# Substitutions in an antibody Fv against a DUF6922 protein

The starting design is an antibody Fv that sits across helices and loops of a DUF6922 domain-containing protein from Bacteroidota. All structures and binding outcomes here are computed rather than measured.

Target: MYFGDYKNFPDVTLNPKLLWEFNLSDFDYSEMRDVVVQRVIERGWPKDWYFILNKYGVEGVKLAIKNLAYLNDKDMIFVSHQFNIPITSMKCYEKKQSVNHTGTPKHFNE

Starting design: VH: QVQLQESGPGLVKPSQTLSLTCSFSGFSLTTGGTDLGWIRQPSGKGLEWLAYISGLGSTLYNPSLKSRLTISKDTSKNQVSLKITSVTAADTAVYFCARDGREGFDYWGQGTLVTVSS VL: DIQMTQSTSSLSASVGDRVTITCRASQRIDENLAWYQQKPGKAVKLLIYYANYLQSGVPSRFSGSGSGTDYTLTISSLQQEDFATYFCQQDYSYYDTFGQGTKLEIK

Backbone model:
């Protein structure tokens, strides 16, 4: 697993800019786990990955990944491979497969 | 092939509202992975960040200017707008829009000059 | 807010020289620093991000280094096209700030 040495860096802090849209003085990192994990996948650097792995554990991060509604293709493939998550178990993959966008939803042409 | 292009009025009179538009292509501003920012540069001076807007519609303003700034987007047109109210000569600058992602401001427009003069 | 200081506003050099441009933050920014190149009539170009990562398409003669508050951009062998103004920028804070720029001029 990429960042598998995260336990050697228990005191890292998250780059606060990843969460610039939120008021961090009253931000609940446990309740907002999926948001934090998504921001690290999309825009994070090694220190930020170490933060979420120490904060949520590997299994907490994997659960967040499965629950995300959207990731771009590169990030989806990266996290599926790095965390050994079947891509078909990820909500963001299922949502991308649900519409064949030629301008007409499937239920109108079938 | 990410591209951004600014458009603006060229000349604005003092006390009026300056309206700028950034037209972009090659990426979407509809999710939380990418932001769009406005930066300006007065002649012979440094760069000043003005505002962000996210794919989620959240906004952030430079606190020294925030009462005068409004940023908004029209995702159906791939456009972001910036308005600056009550302009003075100090608002004369080249105005840039730029995409902000993991790598910082990785793509910039060419800039549009705005002169505030009577 | 975080102030970014480029102590040298102008630097003269010759083609082939090794050039170092410095940037200091008023507080620790944990390598959240980018370098930009600006030439008249051209779009601003990102060179270096996260202190030392080279942006795609930027020549390998450019490199970045530093940590904490002190950062440098190095051009290992200056080329004719490298004469420009260089800005550092912190992206640690919500409110981005830029250094005032260092103009690199031909000697």
């Amino acid at each position: 697993m990429y960042f598998g040495d995260y336990k050697n860096f228990p005191d890292v802090t998250l780059n606060p800019k990843l969460l610039w849209e939120f008021n961090l003085s009253d931000f609940d990192y446990s309740e907002m786990r999926d948001v934090v994990v998504q921001r690290v996948i999309e825009r994070g650097w090694p220190k930020d990955w170490y933060f979420i792995l120490n904060k949520y554990g590997v299994e907490g991060v994997k659960l967040a990944i499965k629950n995300l509604a959207y990731l771009n293709d590169k990030d989806m493939i990266f996290v599926s491979h790095q965390f050994n998550i079947p891509i078909t178990s990820m909500k963001c993959y299922e949502k991308k497969q649900s519409v064949n966008h030629t301008g007409t939803p499937k239920h109108f042409n079938e | 092939q990410v591209q951004l292009q600014e458009s603006g009025p060229g000349l604005v009179k003092p006390s009026q509202t300056l309206s700028l538009t950034c037209s972009f292509s090659g990426f979407s501003l509809t999710t939380g992975g990418t932001d769009l920012g406005w930066i300006r540069q007065p002649s012979g001076k440094g760069l000043e960040w003005l505002a962000y807007i996210s794919g989620l519609g959240s906004t952030l303003y430079n606190p020294s200017l925030k009462s005068r700034l409004t940023i908004s987007k029209d995702t159906s047109k791939n456009q972001v707008s910036l308005k600056i109210t009550s302009v003075t000569a100090a608002d004369t600058a080249v105005y840039f829009c730029a995409r902000d992602g993991r790598e910082g401001f990785d793509y910039w427009g060419q800039g549009t000059l705005v002169t505030v003069s009577s | 807010d975080i102030q970014m200081t480029q102590s040298t506003s102008s630097l003269s050099a010759s083609v082939g020289d090794r050039v170092t441009i410095t940037c200091r933050a008023s507080q620790r920014i944990d390598e959240n620093l980018a370098w930009y190149q600006q030439k008249p009539g051209k779009a601003v170009k990102l060179l270096i991000y996260y202190a030392n990562y080279l942006q795609s398409g930027v020549p390998s003669r450019f490199s970045g280094s530093g940590s904490g508050t002190d950062y440098t951009l190095t051009i290992s062998s200056l080329q004719q096209e490298d004469f420009a103004t260089y800005f550092c920028q912190q992206d640690y804070s919500y409110y981005d700030t830029f250094g005032q720029g260092t103009k690199l001029e031909i000697k």

Numbering is sequential along each chain, and binder residues carry the label VH or VL. Target Trp20 lies against VH Asp35, Tyr52, Ser54, Ser58 and Leu60 and VL Tyr94. Target Trp45 meets VH Arg102 and VL Tyr49, Tyr50 and Tyr53. Binder aspartates form salt bridges with target Lys17, Arg43 and Lys47.

Each step is compared with the reference, the best design so far.

## Step 1

Problem: Could changing VH arginine 102 to phenylalanine boost binding?

Solution: No, predicted binding falls sharply. This CDR-H3 arginine hydrogen-bonds to the backbone of target Ile41 and Glu42 and rests against target Arg43 and Trp45. A phenyl ring cannot donate those bonds, a plausible cause, though the variant cannot be placed reliably.

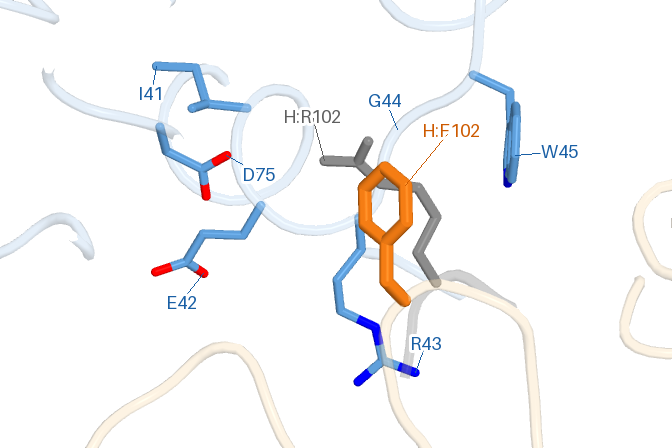
VH arginine 102 (gray) to phenylalanine (orange), overlaid on the reference pose, with target Ile41 to Trp45 and Asp75 (blue). Each close-up shows one of several predicted models, with close polar atoms joined by dashes; the text follows the consensus of the predictions, so the two can differ.

## Step 2

Problem: Would you expect changing VH arginine 102 to tyrosine to destabilise the complex?

Solution: Yes, the model predicts strong destabilisation and finds no dependable pose. Tyrosine's hydroxyl can donate a hydrogen bond, but apparently cannot replace arginine's flexible reach and charged tip.

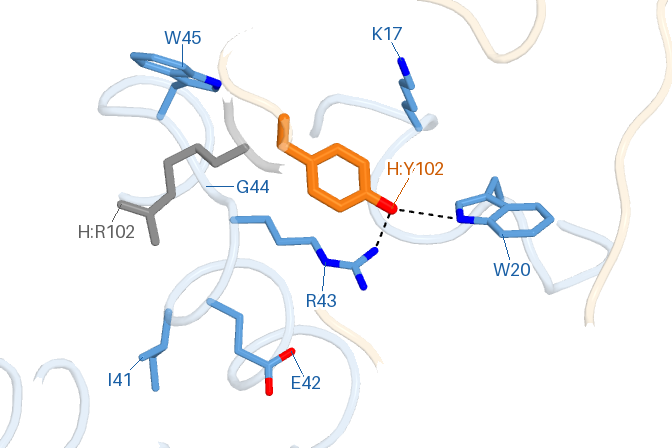
VH arginine 102 to tyrosine, with target Lys17, Trp20 and Ile41 to Trp45.

## Step 3

Problem: Is changing VH glycine 33 to alanine expected to enhance or reduce affinity?

Solution: It is expected to enhance it, and the variant becomes the reference. In CDR-H1, glycine only grazes target Glu42 and Arg43, whereas alanine nestles against that glutamate, its methyl probably filling a small gap. Elsewhere, VH Arg102 gains a salt bridge with target Asp75, and VL Asp30 and Tyr50 gain packing against target Lys47 and Pro46 respectively. VH Gly101 loses its backbone hydrogen bond to target Arg43.

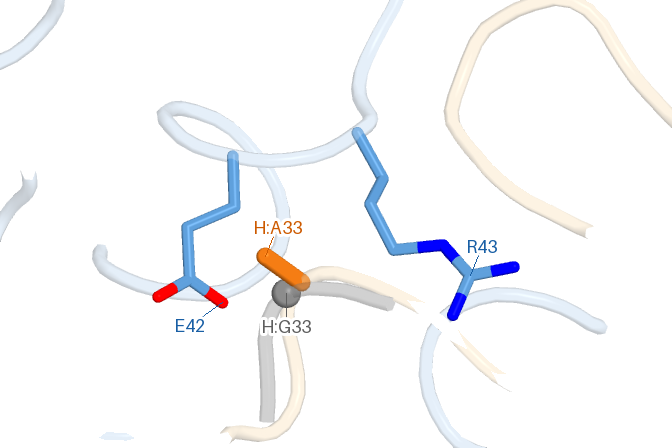
VH glycine 33 to alanine, with target Glu42 and Arg43.

## Step 4

Problem: Is changing VH glycine 32 to proline likely to harm binding?

Solution: Yes, it is predicted to be very harmful. The glycine merely brushes target Glu42 and Arg43, and the variant has no trustworthy pose, so contacts explain little. Proline's restricted backbone may distort CDR-H1.

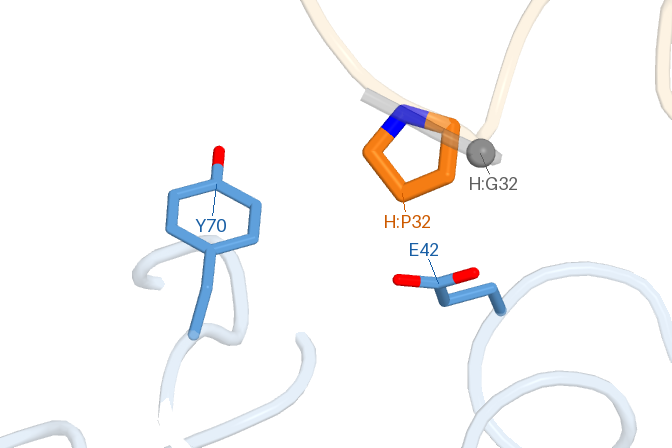
VH glycine 32 to proline, with target Glu42 and Tyr70.

## Step 5

Problem: Could changing VH leucine 56 to histidine, VH serine 58 to arginine, VL tyrosine 50 to arginine and VL tyrosine 94 to asparagine boost binding?

Solution: No, predicted binding weakens. VH His56 stays peripheral, and VH Arg58 now hydrogen-bonds to the backbone of target Glu21. VL Arg50 keeps target Trp45 but loses Pro46, while VL Asn94 retains only target Trp20. Salt bridges to target Asp75 and Lys47 also disappear. No single substitution can be blamed.

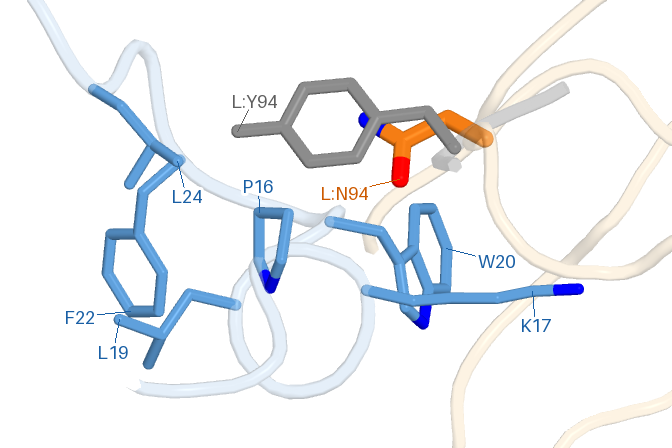
VL tyrosine 94 to asparagine, with target Pro16, Lys17, Trp20 and Leu24.

## Step 6

Problem: Would you expect changing VH serine 58 to glutamate, VH arginine 102 to tryptophan, VL glutamine 89 to tyrosine and VL tyrosine 92 to leucine to destabilise the complex?

Solution: Yes, computed stability drops steeply, leaving no reliable pose to inspect. In the reference, VH Ser58 meets target Trp20 and Glu21, VL Tyr92 lies along target Asn15 to Lys17, and VL Gln89 is marginal. Steps 1 and 2 make the loss of VH Arg102 a suspect, but the other substitutions may contribute.

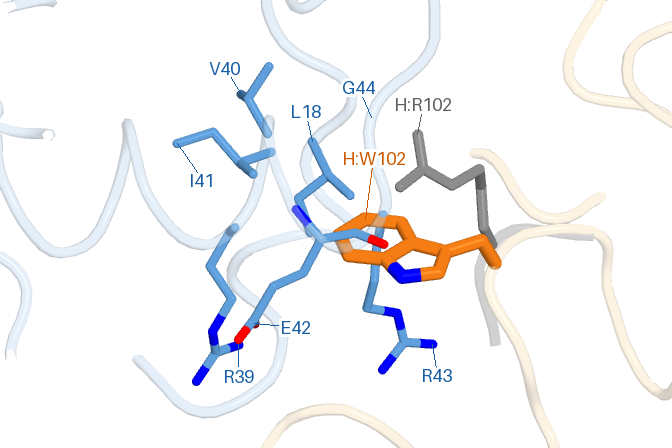
VH arginine 102 to tryptophan, overlaid on the reference pose, with target Leu18 and Arg39 to Gly44.

## Step 7

Problem: Is changing VH threonine 34 to glutamate expected to enhance or reduce affinity?

Solution: Neither effect is expected, so the reference stands. Both side chains scarcely reach target Arg43, and the added negative charge yields no salt bridge.

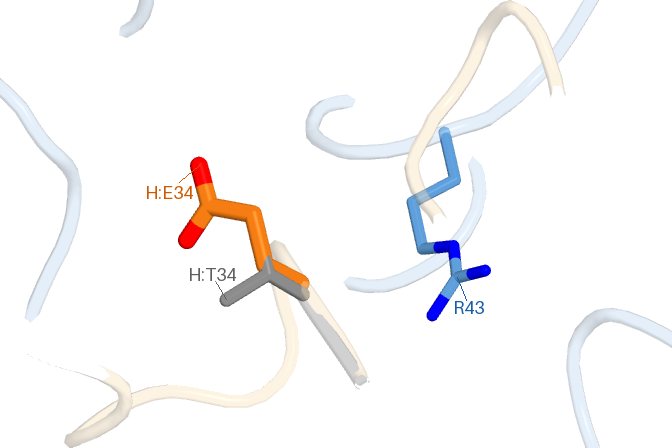
VH threonine 34 to glutamate, with target Arg43.

## Step 8

Problem: Is changing VH threonine 59 to tryptophan likely to harm binding?

Solution: No, it is predicted to be neutral and is not kept. This CDR-H2 position only skims target Trp20 before and after, so the large ring adds no real packing.

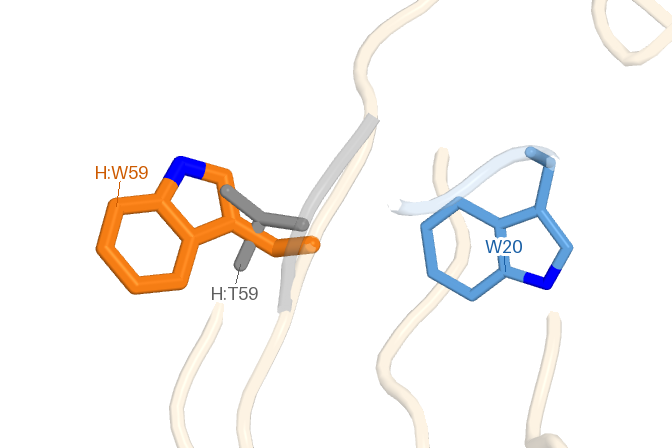
VH threonine 59 to tryptophan, with target Trp20.

## Step 9

Problem: Could changing VL tyrosine 94 to lysine boost binding?

Solution: Yes, predicted binding improves, and the lysine is carried forward. The CDR-L3 tyrosine lies against target Pro16, Lys17, Trp20 and Leu24, while lysine keeps only the tryptophan. A lysine can pair favorably with an aromatic ring, but the contacts alone do not explain the gain.

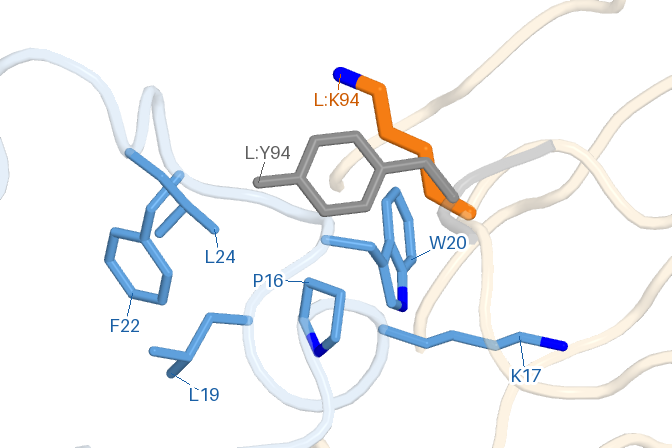
VL tyrosine 94 to lysine, with target Pro16, Lys17, Trp20 and Leu24.

## Step 10

Problem: Would you expect changing VL aspartate 91 to leucine to destabilise the complex?

Solution: No, the modelled complex is stabilised, giving a new reference. Leucine keeps the backbone hydrogen bond to target Asn15 but gives up packing and a salt bridge with target Lys17. That lysine has other acidic partners, so the aspartate may cost more to strip of water than it returns.

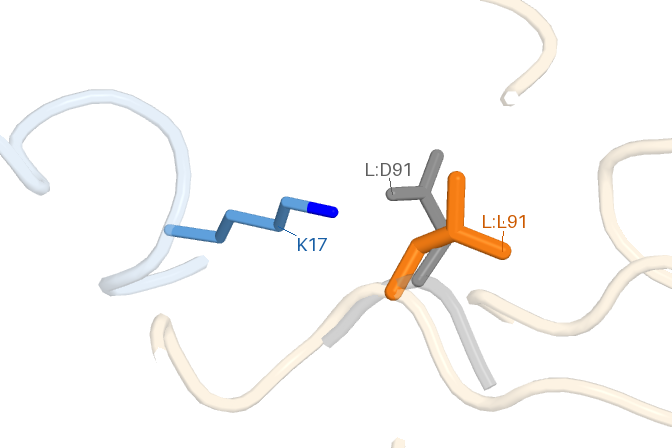
VL aspartate 91 to leucine, with target Lys17.

## Step 11

Problem: Is changing VL glutamate 31 to glycine expected to enhance or reduce affinity?

Solution: It is expected to reduce it. In the reference, this CDR-L1 glutamate forms a salt bridge with target Lys47, whereas glycine makes no lasting contact. VL Asp30 also loses packing against that lysine, and VL Tyr92 against target Asn15, suggesting that the surrounding loops loosen.

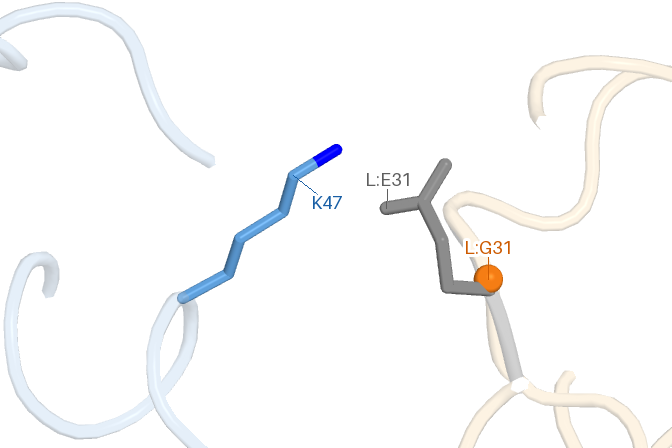
VL glutamate 31 to glycine, with target Lys47.

## Step 12

Problem: Is changing VH serine 54 to asparagine likely to harm binding?

Solution: No, the prediction is neutral, and the reference is unchanged. Asparagine still leans on target Trp20 but lacks serine's hydrogen bond to target Glu21, which therefore seems to contribute little.

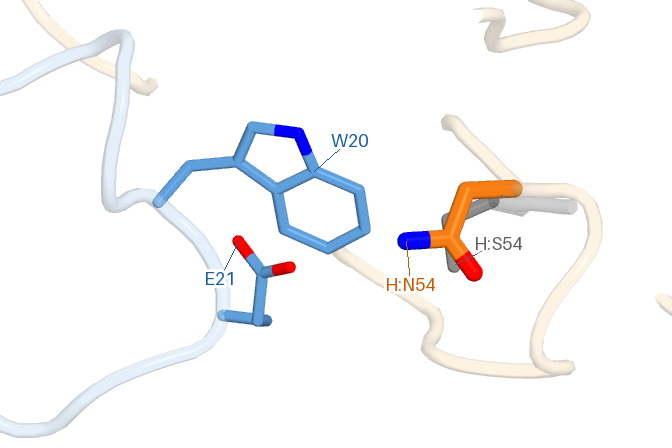
VH serine 54 to asparagine, with target Trp20 and Glu21.

## Step 13

Problem: Could changing VH glycine 101 to aspartate boost binding?

Solution: No, computed binding stays level, so glycine remains. The hydrogen bond to target Arg43, present again in the reference, comes from the binder's backbone and survives the substitution. The carboxylate adds no salt bridge.

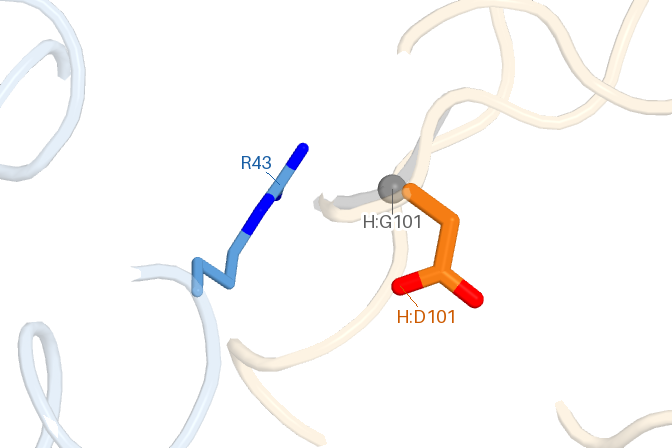
VH glycine 101 to aspartate, with target Arg43.

## Step 14

Problem: Would you expect changing VH glycine 101 to isoleucine, VH glutamate 103 to aspartate, VL leucine 91 to asparagine and VL aspartate 96 to alanine to destabilise the complex?

Solution: Yes, severe destabilisation is predicted. VH Ile101 keeps its backbone bond to target Arg43, VH Asp103 gains packing and a hydrogen bond with target Trp45, and VL Asn91 bonds to target Lys17 instead of Asn15. However, VL Ala96 loses the salt bridge to target Lys17, VL Asp30 releases target Lys47, and VH Arg102 loses its backbone bond to target Trp45. The losses apparently outweigh the gains, though this step cannot isolate a cause.

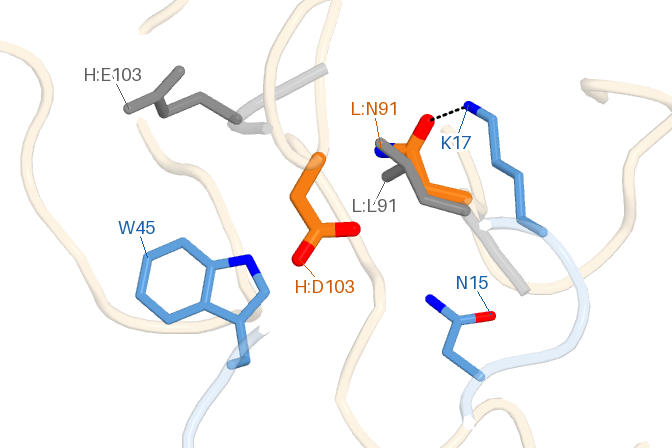
VL leucine 91 to asparagine and VH glutamate 103 to aspartate, with target Asn15, Lys17 and Trp45.

## Step 15

Problem: Is changing VH tyrosine 52 to phenylalanine expected to enhance or reduce affinity?

Solution: Expected affinity is about the same, and tyrosine stays. Phenylalanine still touches target Lys17 but loses the hydrogen bond to it, along with packing against target Trp20. VH Arg102 also comes near the like-charged target Lys74. The hydroxyl appears dispensable, though the contacts do not show why these changes cost so little.

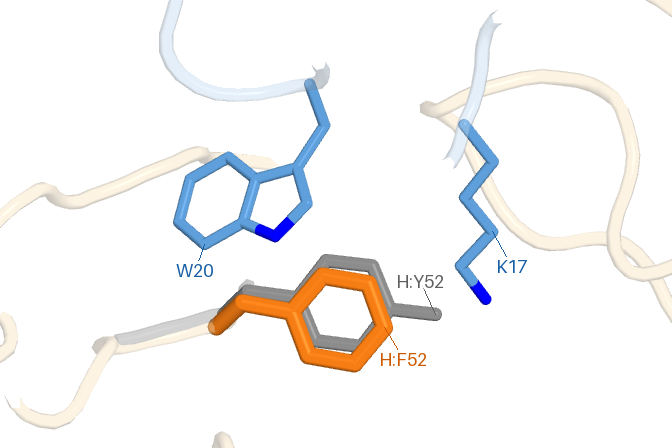
VH tyrosine 52 to phenylalanine, with target Lys17 and Trp20.

## Step 16

Problem: Is changing VH threonine 34 to glutamate, VH serine 54 to asparagine, VL tyrosine 53 to asparagine and VL aspartate 96 to alanine likely to harm binding?

Solution: No, the set is predicted to be beneficial, and all four enter the reference. VH Glu34 remains marginal, and VH Asn54 here retains both target Trp20 and Glu21. VL Asn53 gives up a faint contact with target Trp45, and VL Ala96 the salt bridge to target Lys17. These contacts do not explain the gain. Both VH substitutions are neutral alone, which points toward the VL pair or a combined effect.

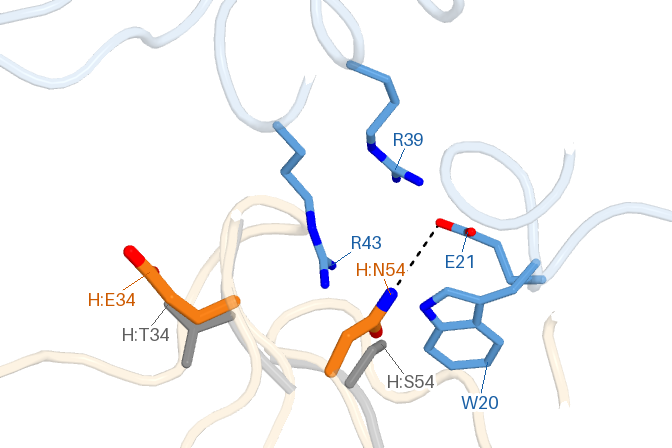
VH serine 54 to asparagine and threonine 34 to glutamate, with target Trp20, Glu21, Arg39 and Arg43.

## Step 17

Problem: Could changing VH glycine 101 to isoleucine boost binding?

Solution: No, predicted binding is far weaker, and no convincing pose emerges. Glycine hardly contacts target Arg43 in this reference. Since aspartate is tolerated in step 13, the trouble may be isoleucine's branched, nonpolar bulk within CDR-H3, which could also contribute to the result of step 14.

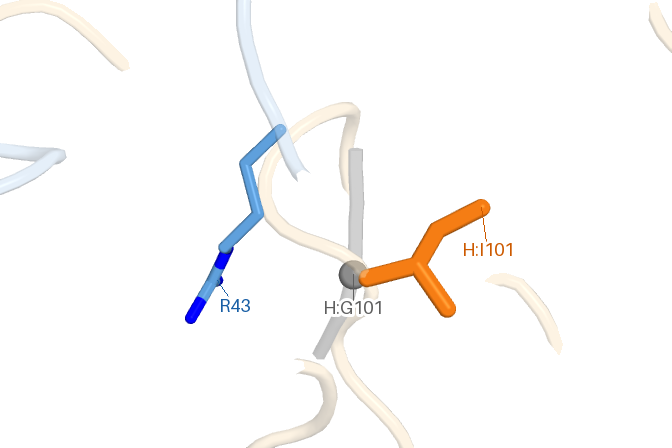
VH glycine 101 to isoleucine, overlaid on the reference pose, with target Arg43.

## What the target wants

The best design comes from step 16 and is predicted to bind far better than the start, with a confidently modelled interface. It carries VH Ala33, Glu34 and Asn54 and VL Asn53, Leu91, Lys94 and Ala96.

Final design: VH: QVQLQESGPGLVKPSQTLSLTCSFSGFSLTTGAEDLGWIRQPSGKGLEWLAYINGLGSTLYNPSLKSRLTISKDTSKNQVSLKITSVTAADTAVYFCARDGREGFDYWGQGTLVTVSS VL: DIQMTQSTSSLSASVGDRVTITCRASQRIDENLAWYQQKPGKAVKLLIYYANNLQSGVPSRFSGSGSGTDYTLTISSLQQEDFATYFCQQLYSKYATFGQGTKLEIK

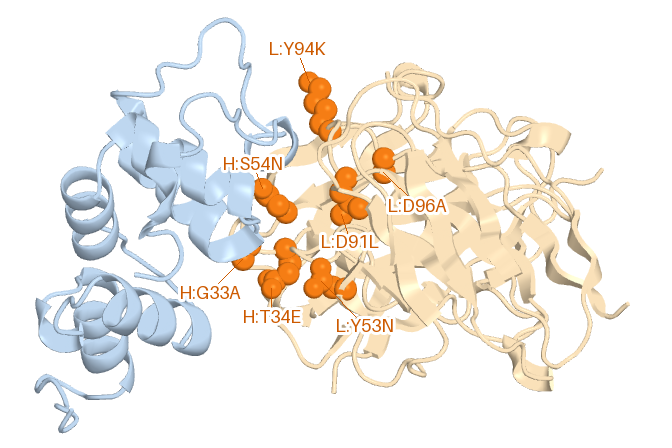
The final complex, with the target pale blue, the binder pale orange and side chains that differ from the start as orange spheres.

The predictions favor arginine at VH 102, reaching the backbone of target Ile41 and Glu42 and pairing with target Asp75. They also favor a small alanine at VH 33 and an acid at VL 31, which joins VL Asp30 at target Lys47. VH Asp35 and Asp100 supply the other salt bridges, although neither is varied. Around target Lys17, more acid is not always better: leucine is preferred at VL 91, and alanine is acceptable at VL 96 in the final combination.

In the favored design, CDR-H2 and a lysine at VL 94 surround target Trp20, while VL Tyr49 and Tyr50 cover target Trp45. The predictions argue against aromatic rings at VH 102, proline at VH 32, isoleucine at VH 101 and glycine at VL 31.